# Shaping a nanobody against an HMA domain

The target is an HMA domain-containing protein from Pentapetalae, possibly one domain of a longer chain.

Target: MKKKIVMEVQMKCDKCRTKAMQTVAKAYGVEFIGLEGERRDKVVVTGDGIDSIELAKSLRKKVGRTDIISVADVKPK

Starting nanobody: QVKLQESGGGLVQPGESLTLSCAVSVRLSSLNVLGWYRQAPGKQREMVASILRLGNEIYLDSVKGRFTVSRDNTKNTVKLQMNSLKPEDTAIYYCNAVINRRTGLDDYWGQGTQVTVSS

Folding the sequences together gives this model.
């Protein structure tokens, strides 16, 4: 089942957005990454078989404070 | 094993353009992430641009709008178009391919190509 995950990530460093995207891009199941919000601190991820908890843990370790805002199933169009 | 071979690096003046190319030894559709990293002397290797399986492009903030990553599935090549080059873009540029498996991640790198933007 494909999922859409939105996480809010604390982006404290010069290249934190890039590091966040790099971290997410290499995670299992990830197919799409986007940044949203006025501060581009909401990481939007879609894919199949993503473990949202492990993904958030990776972001907390490599980037900064990370909150899972939503996890929703994505229906095929 | 995935083999990657970069070409197209060189010495250019500020404001000029350069196109990097990467030949990939397997069909691009078998890869989950394709892209370009760079490493300047004394700095950590950083992601510059990547294309995910479904075509989603992601970029380092400082190159967004100036660099464009693309792929040609017929020729098995990945390209990086670099416009409006700045001295800060000077680095060795590496082609990167990623296969995400349930059993683990495979991460493949080319040998790198030097890009130098004179000050």
């Amino acid at each position: 089942m494909k999922k859409k995950i939105v996480m809010e990530v604390q982006m404290k460093c010069d290249k934190c957005r890039t590091k966040a995207m790099q971290t997410v891009a290499k995670a299992y199941g990830v197919e799409f990454i986007g940044l949203e919000g006025e501060r581009r601190d909401k990481v939007v991820v879609t894919g199949d078989g993503i473990d949202s908890i492990e993904l958030a843990k990776s972001l907390r370790k490599k980037v900064g404070r990370t909150d899972i805002i939503s996890v929703a199933d994505v229906k095929p169009k | 094993q995935v083999k990657l071979q970069e070409s197209g690096g060189g010495l250019v003046q500020p404001g000029e353009s350069l196109t990097l190319s990467c030949a990939v030894s397997v069909r691009l559709s078998s890869l989950n992430v394709l892209g370009w990293y760079r490493q300047a002397p004394g700095k950590q290797r950083e992601m510059v641009a990547s294309i995910l399986r479904l075509g989603n492009e992601i970029y380092l903030d400082s190159v967004k709008g100036r660099f464009t990553v693309s792929r040609d599935n017929t020729k098995n090549t990945v390209k990086l178009q670099m416009n409006s080059l700045k001295p800060e873009d000077t680095a060795i540029y590496y082609c990167n391919a990623v296969i995400n498996r349930r059993t683990g991640l495979d991460d493949y790198w080319g040998q790198g190509t030097q890009v130098t933007v004179s000050s």

Numbering is sequential along each chain, without an antibody scheme. All structures and outcomes here are model predictions, and experiments might show something different.

The nanobody starts with its framework against a target helix, where binder Tyr37, Met47 and Leu60 cover target Thr18 and Gln22. Binder Glu46 pairs with target Lys15, and binder Asp61 with target Arg17 and Arg40. CDR2 lies along the target strand from Glu31 to Ile33, while CDR3 meets the helix end and following loop, from Lys26 to Tyr28.

## Round 1: Leu52Val and Leu54Phe

In the Leu52Val, Leu54Phe variant, predicted recognition of the target is poorer than in the starting design. Both CDR2 leucines originally rest on target Glu31, with Leu52 also reaching Phe32 and Ile33. The variant finds no reliable placement, so shorter reach at 52 and extra bulk at 54 are both possible causes.

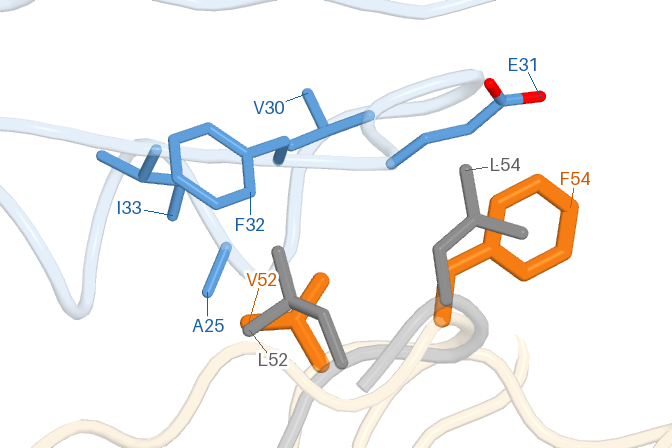
Leu52Val and Leu54Phe beside target Glu31, Phe32 and Ile33, with old side chains gray, new ones orange and target residues blue. In every panel, a dashed line is a polar contact in that particular model; the text follows the consensus of the predictions, so the two can differ.

## Round 2: Arg102Thr

The Arg102Thr variant is predicted to bind the target much worse. Arg102, in CDR3, lies against target Tyr28 and hydrogen-bonds to it, whereas with threonine the complex becomes uncertain. A short side chain probably cannot replace arginine's long stem and flat, charged tip.

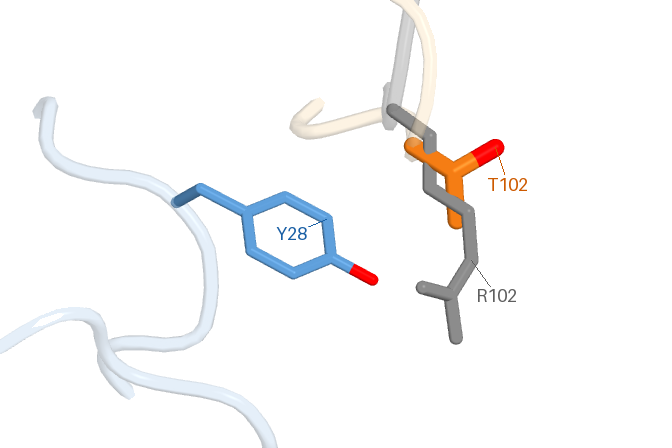
Arg102Thr near target Tyr28.

## Round 3: Asn32Gln

In the Asn32Gln variant, the modelled interaction with the target is essentially preserved. Asn32, in CDR1, makes no lasting contact, while the longer glutamine hydrogen-bonds to the backbone of target Ala25 and Ala27. Those bonds may only repay the cost of shedding water, and the change is not kept.

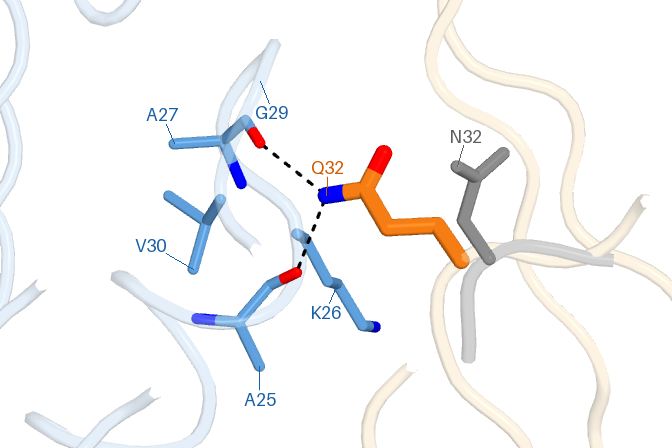
Asn32Gln near target Ala25 and Ala27.

## Round 4: Leu52Arg

The binder bearing Leu52Arg is expected to engage the target less tightly than the starting design does. Arginine gives up target Phe32, keeps Glu31 and Ile33, and reaches Ala25 and Val30, hydrogen-bonding to their backbone. Binder Met47 also shifts from target Thr18 toward Met21. Placing a charge among largely nonpolar side chains may cost more than the new bonds return.

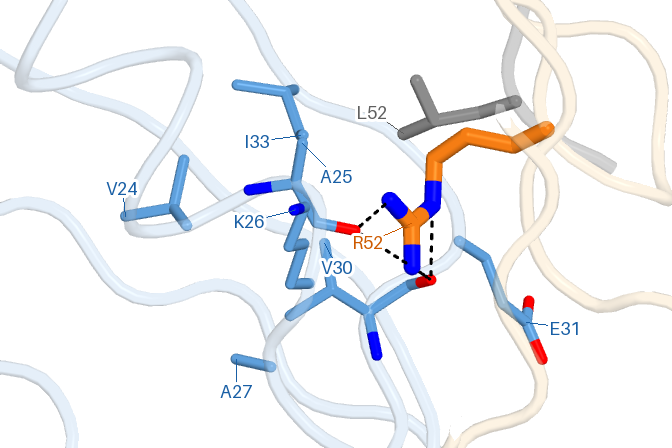
Leu52Arg among target Ala25, Val30, Glu31 and Ile33.

## Round 5: Asn100Phe

The model suggests that Asn100Phe leaves affinity far lower than before. Asn100, in CDR3, hydrogen-bonds to the backbone of target Ala27 and rests on Tyr28. Phenylalanine cannot make that bond and may crowd the loop, which could explain why no convincing complex emerges.

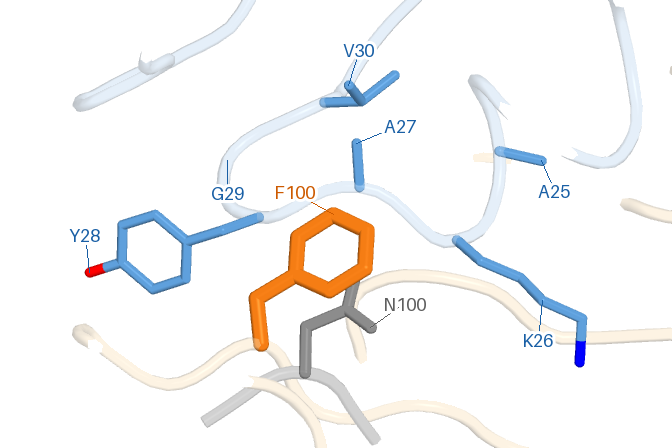
Asn100Phe beside target Ala27 and Tyr28.

## Round 6: Asn96Tyr

Against the starting design, Asn96Tyr is predicted to give a much poorer binder. Asn96, at the base of CDR3, only grazes target Lys26, yet tyrosine leaves the binding arrangement unresolved. So faint a contact does not explain the loss, though the ring might disturb the loop's footing.

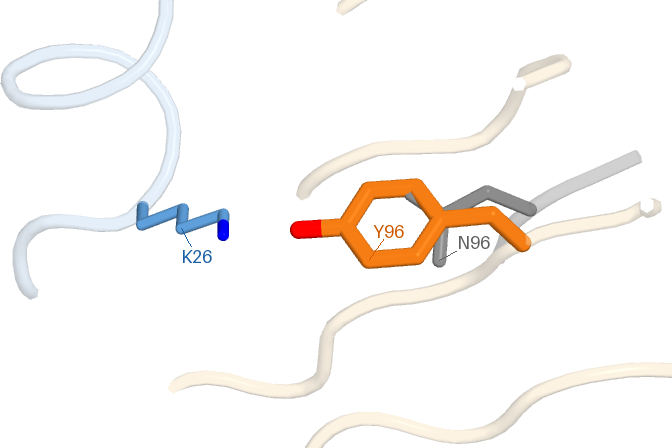
Asn96Tyr near target Lys26.

## Round 7: Tyr59Gln and Asn100Leu

With Tyr59Gln and Asn100Leu, computed recognition is far poorer than in the starting design. Tyr59, in CDR2, just brushes target Thr18 and Met21, while leucine at 100 removes the amide that bonds to target Ala27. The variant has no dependable placement. That echoes phenylalanine at 100, but Tyr59Gln could share the blame.

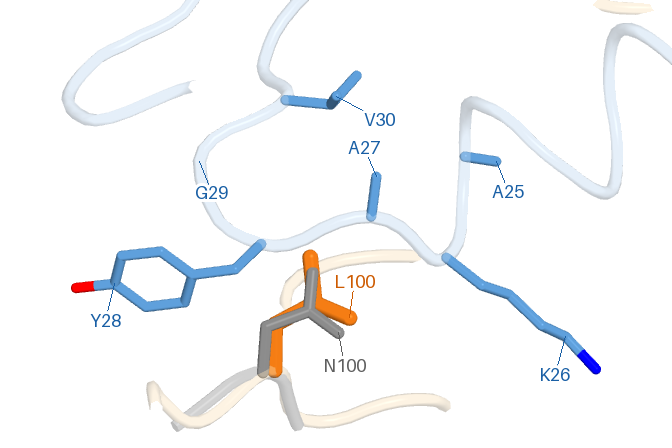
Asn100Leu beside target Ala27 and Tyr28.

## Round 8: Leu54His

The Leu54His variant is predicted to bind the target better. Both side chains rest on target Glu31, so the contacts alone do not explain the gain. A polar ring plausibly suits a carboxylate neighbour better than leucine does. This becomes the best design so far, and His54 carries forward.

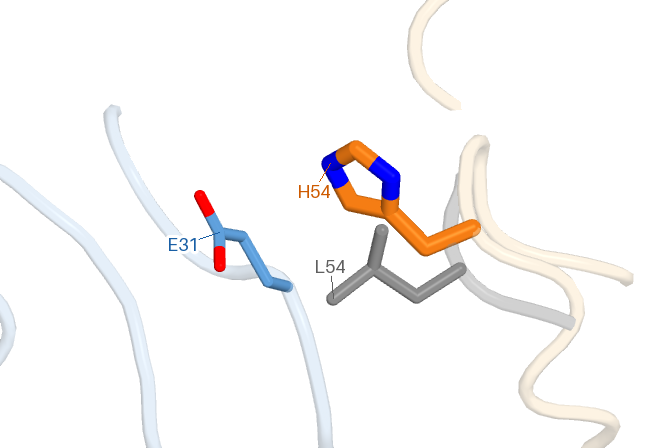
Leu54His against target Glu31.

## Round 9: Leu52Val and Asn56Thr

With Leu52Val and Asn56Thr, the predicted interaction is weakened relative to the His54 design. Valine trades target Phe32 and Ile33 for Ala25 and Val30, retaining Glu31. Threonine, also in CDR2, keeps the backbone bond to target Ile33 but leaves Phe32. Binder His54 gains hydrogen bonds to target Glu31, while binder Glu46 loses target Lys15 and binder Tyr37 loses target Gln22. The pair seems to draw in CDR2 at the framework's expense.

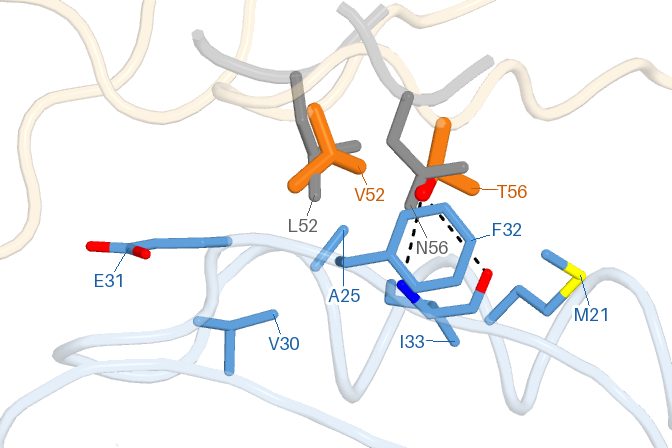
Leu52Val and Asn56Thr near target Ala25, Val30, Glu31, Phe32 and Ile33.

## Round 10: Val98Tyr

The binder bearing Val98Tyr is modelled as engaging the target far less tightly than the best design so far. Valine and tyrosine both lean on target Lys26 from CDR3, so the contacts offer no clear reason. There may simply be too little room for a ring.

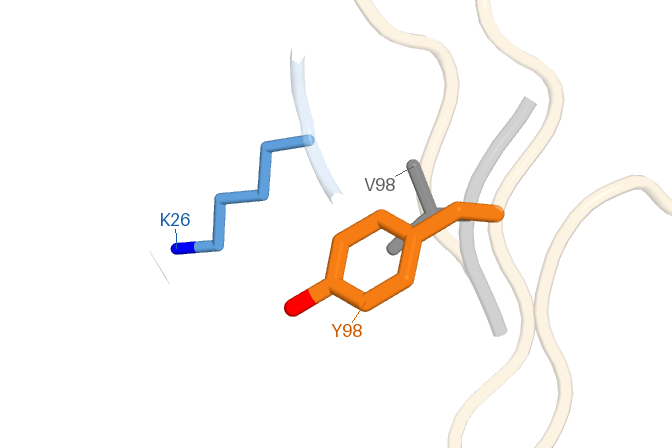
Val98Tyr against target Lys26.

## Round 11: Asn56Gln and Leu105Pro

The model suggests that Asn56Gln with Leu105Pro leaves affinity higher than before. Glutamine preserves the contact with target Phe32 and the backbone bond to Ile33, and now also packs against Ile33. Proline stays on target Lys26, as leucine did, and may stiffen CDR3. Binder Asn100 gains a backbone bond to target Ala25 and settles against Lys26 and Ala27, although binder Leu52 and Ile58 lose touch with target Glu31 and Ile33, respectively. Neither change can be credited alone, and both join the best design so far.

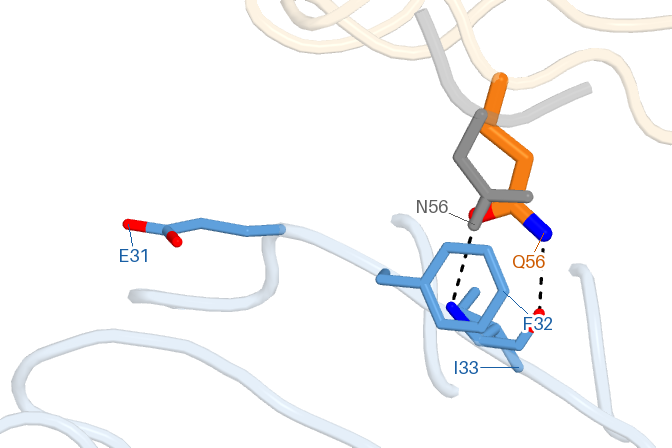
Asn56Gln beside target Phe32 and Ile33.

## Round 12: Arg102Tyr

Against the best design so far, Arg102Tyr is predicted to give a much poorer binder. Arginine still lies on target Tyr28, but tyrosine holds no stable contact. Together with the threonine result, this suggests that the site needs arginine's flexible reach or its attraction to an aromatic face, rather than bulk alone.

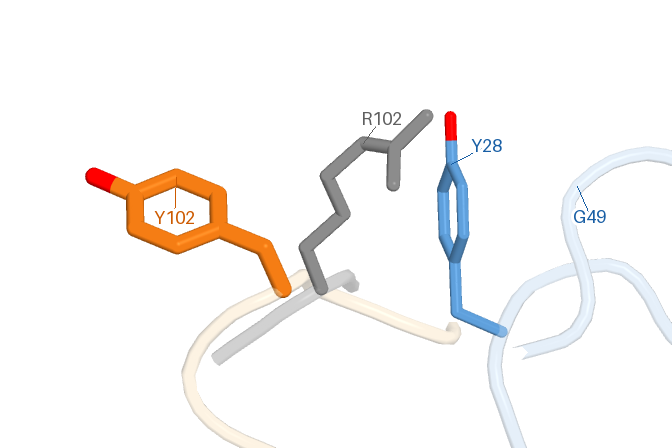
Arg102Tyr near target Tyr28 and Gly49.

## Round 13: Leu52Gly and Ile58Lys

In the Leu52Gly, Ile58Lys variant, predicted recognition is far poorer than in the best design so far. In CDR2, Leu52 covers target Ile33 and Ile58 covers target Met21. Glycine removes one side chain, lysine brings charge to the other site, and the model cannot settle on a complex. Either could spoil this hydrophobic patch.

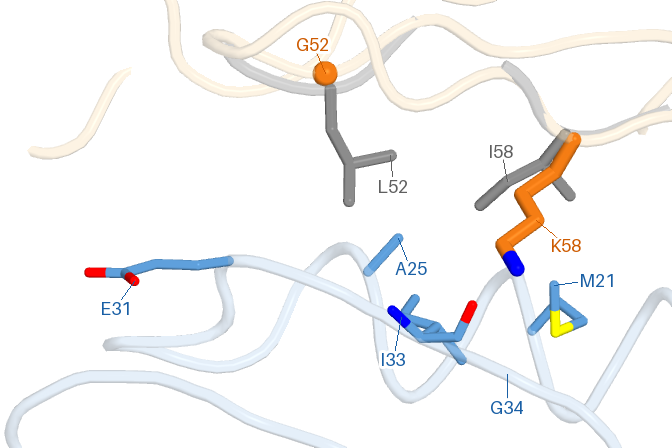
Ile58Lys and Leu52Gly near target Met21 and Ile33, with the variant laid onto the earlier design's pose.

## Round 14: Asn100Leu and Arg101Thr

The Asn100Leu, Arg101Thr variant is expected to bind worse than the best design so far. Leucine forfeits the backbone bonds to target Ala25 and Ala27 and merely skims the loop. Threonine loses the faint touch that CDR3's Arg101 had on target Tyr28. Binder Val33, Tyr37 and Val98 also lose contacts with the target helix. A nonpolar residue at 100 again looks unsuitable, though its effect is not isolated.

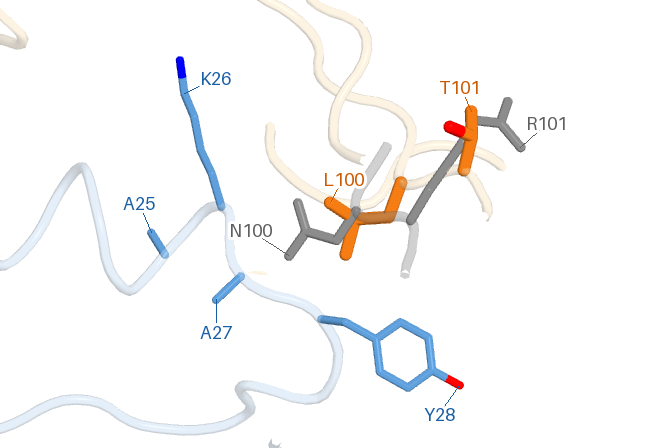
Asn100Leu and Arg101Thr near target Ala25, Lys26, Ala27 and Tyr28.

## Round 15: Asn100Ser

In the Asn100Ser variant, the computed interaction is strengthened. Serine replaces asparagine's packing and its backbone bonds to target Ala25 and Ala27 with a hydrogen bond to the backbone of Lys26. Binder Leu52 gains target Ala25, while binder Gln56 stops packing on target Ile33. A small polar side chain may let the surfaces seat more comfortably. Ser100 joins the best design so far.

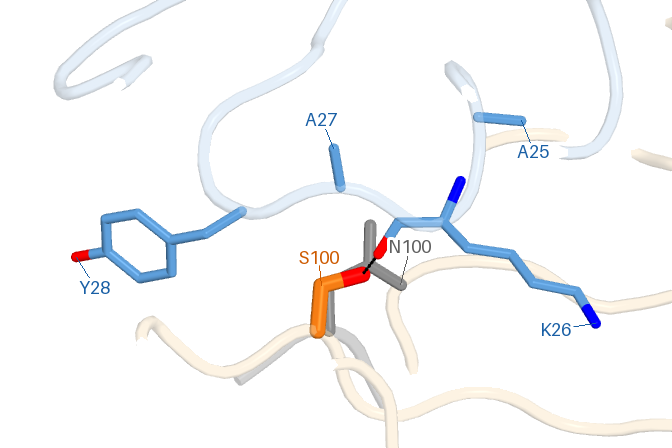
Asn100Ser beside target Ala25, Lys26 and Ala27.

## Round 16: Leu52Ile and Ser100Asn

The binder bearing Leu52Ile and Ser100Asn is predicted to engage the target far less tightly than the best design so far. Isoleucine keeps target Ala25 and Ile33 and adds Glu31, while asparagine recovers its backbone bonds to target Ala25 and Ala27, so the contacts do not explain the drop. Undoing the serine probably contributes, and isoleucine's branching near the backbone may fit poorly.

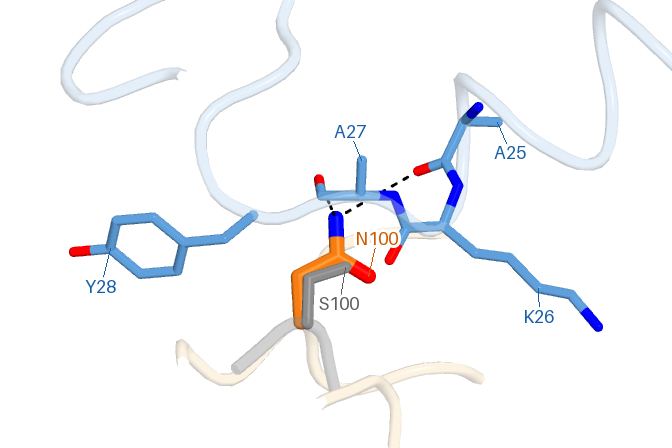
Ser100Asn beside target Ala25, Lys26 and Ala27.

## The final design

The best design overall comes from round 15 and carries Leu54His, Asn56Gln, Asn100Ser and Leu105Pro. It is predicted to bind far better than the start, with a confidently modelled interface.

Final nanobody: QVKLQESGGGLVQPGESLTLSCAVSVRLSSLNVLGWYRQAPGKQREMVASILRHGQEIYLDSVKGRFTVSRDNTKNTVKLQMNSLKPEDTAIYYCNAVISRRTGPDDYWGQGTQVTVSS

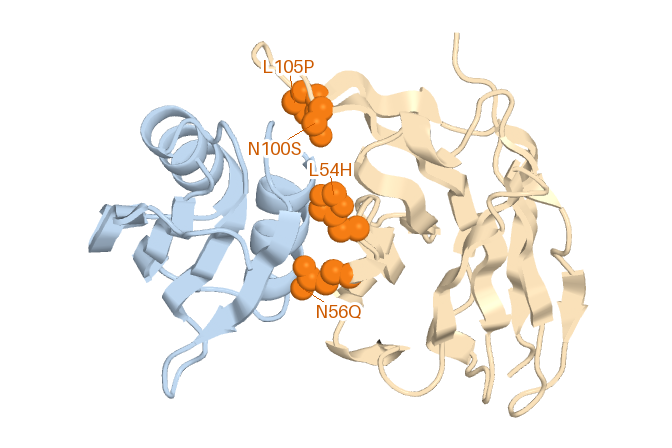
The whole final complex, with the target pale blue, the binder pale orange and side chains that differ from the start as orange spheres.

## What this target wants from a binder

Along the target's strand and neighbouring helix, the predictions favor hydrophobic packing with polar edges. Binder Leu52 covers target Ala25 and Ile33, and binder Ile58 covers target Met21. Beside them, histidine at 54 suits target Glu31, and glutamine at 56, tested only with Pro105, bonds to the target's Ile33 backbone.

In CDR3, they favor a small hydrogen-bonding residue at 100 and arginine at 102 against target Tyr28. Compact Val98 and Pro105 flank target Lys26, which pairs with binder Asp107. Framework Tyr37, Met47 and Leu60 hold the target helix, and binder Glu46 and Asp61 pair with target Lys15 and Arg40, although these framework residues and Asp107 are never varied.

The predictions argue against aromatic rings at binder positions 96, 98, 100 and 102, against shortening Arg102, and probably against leucine at 100. Every variant replacing Leu52 fares worse, though only arginine is tested alone. Throughout, a good fit appears to matter more than added contacts.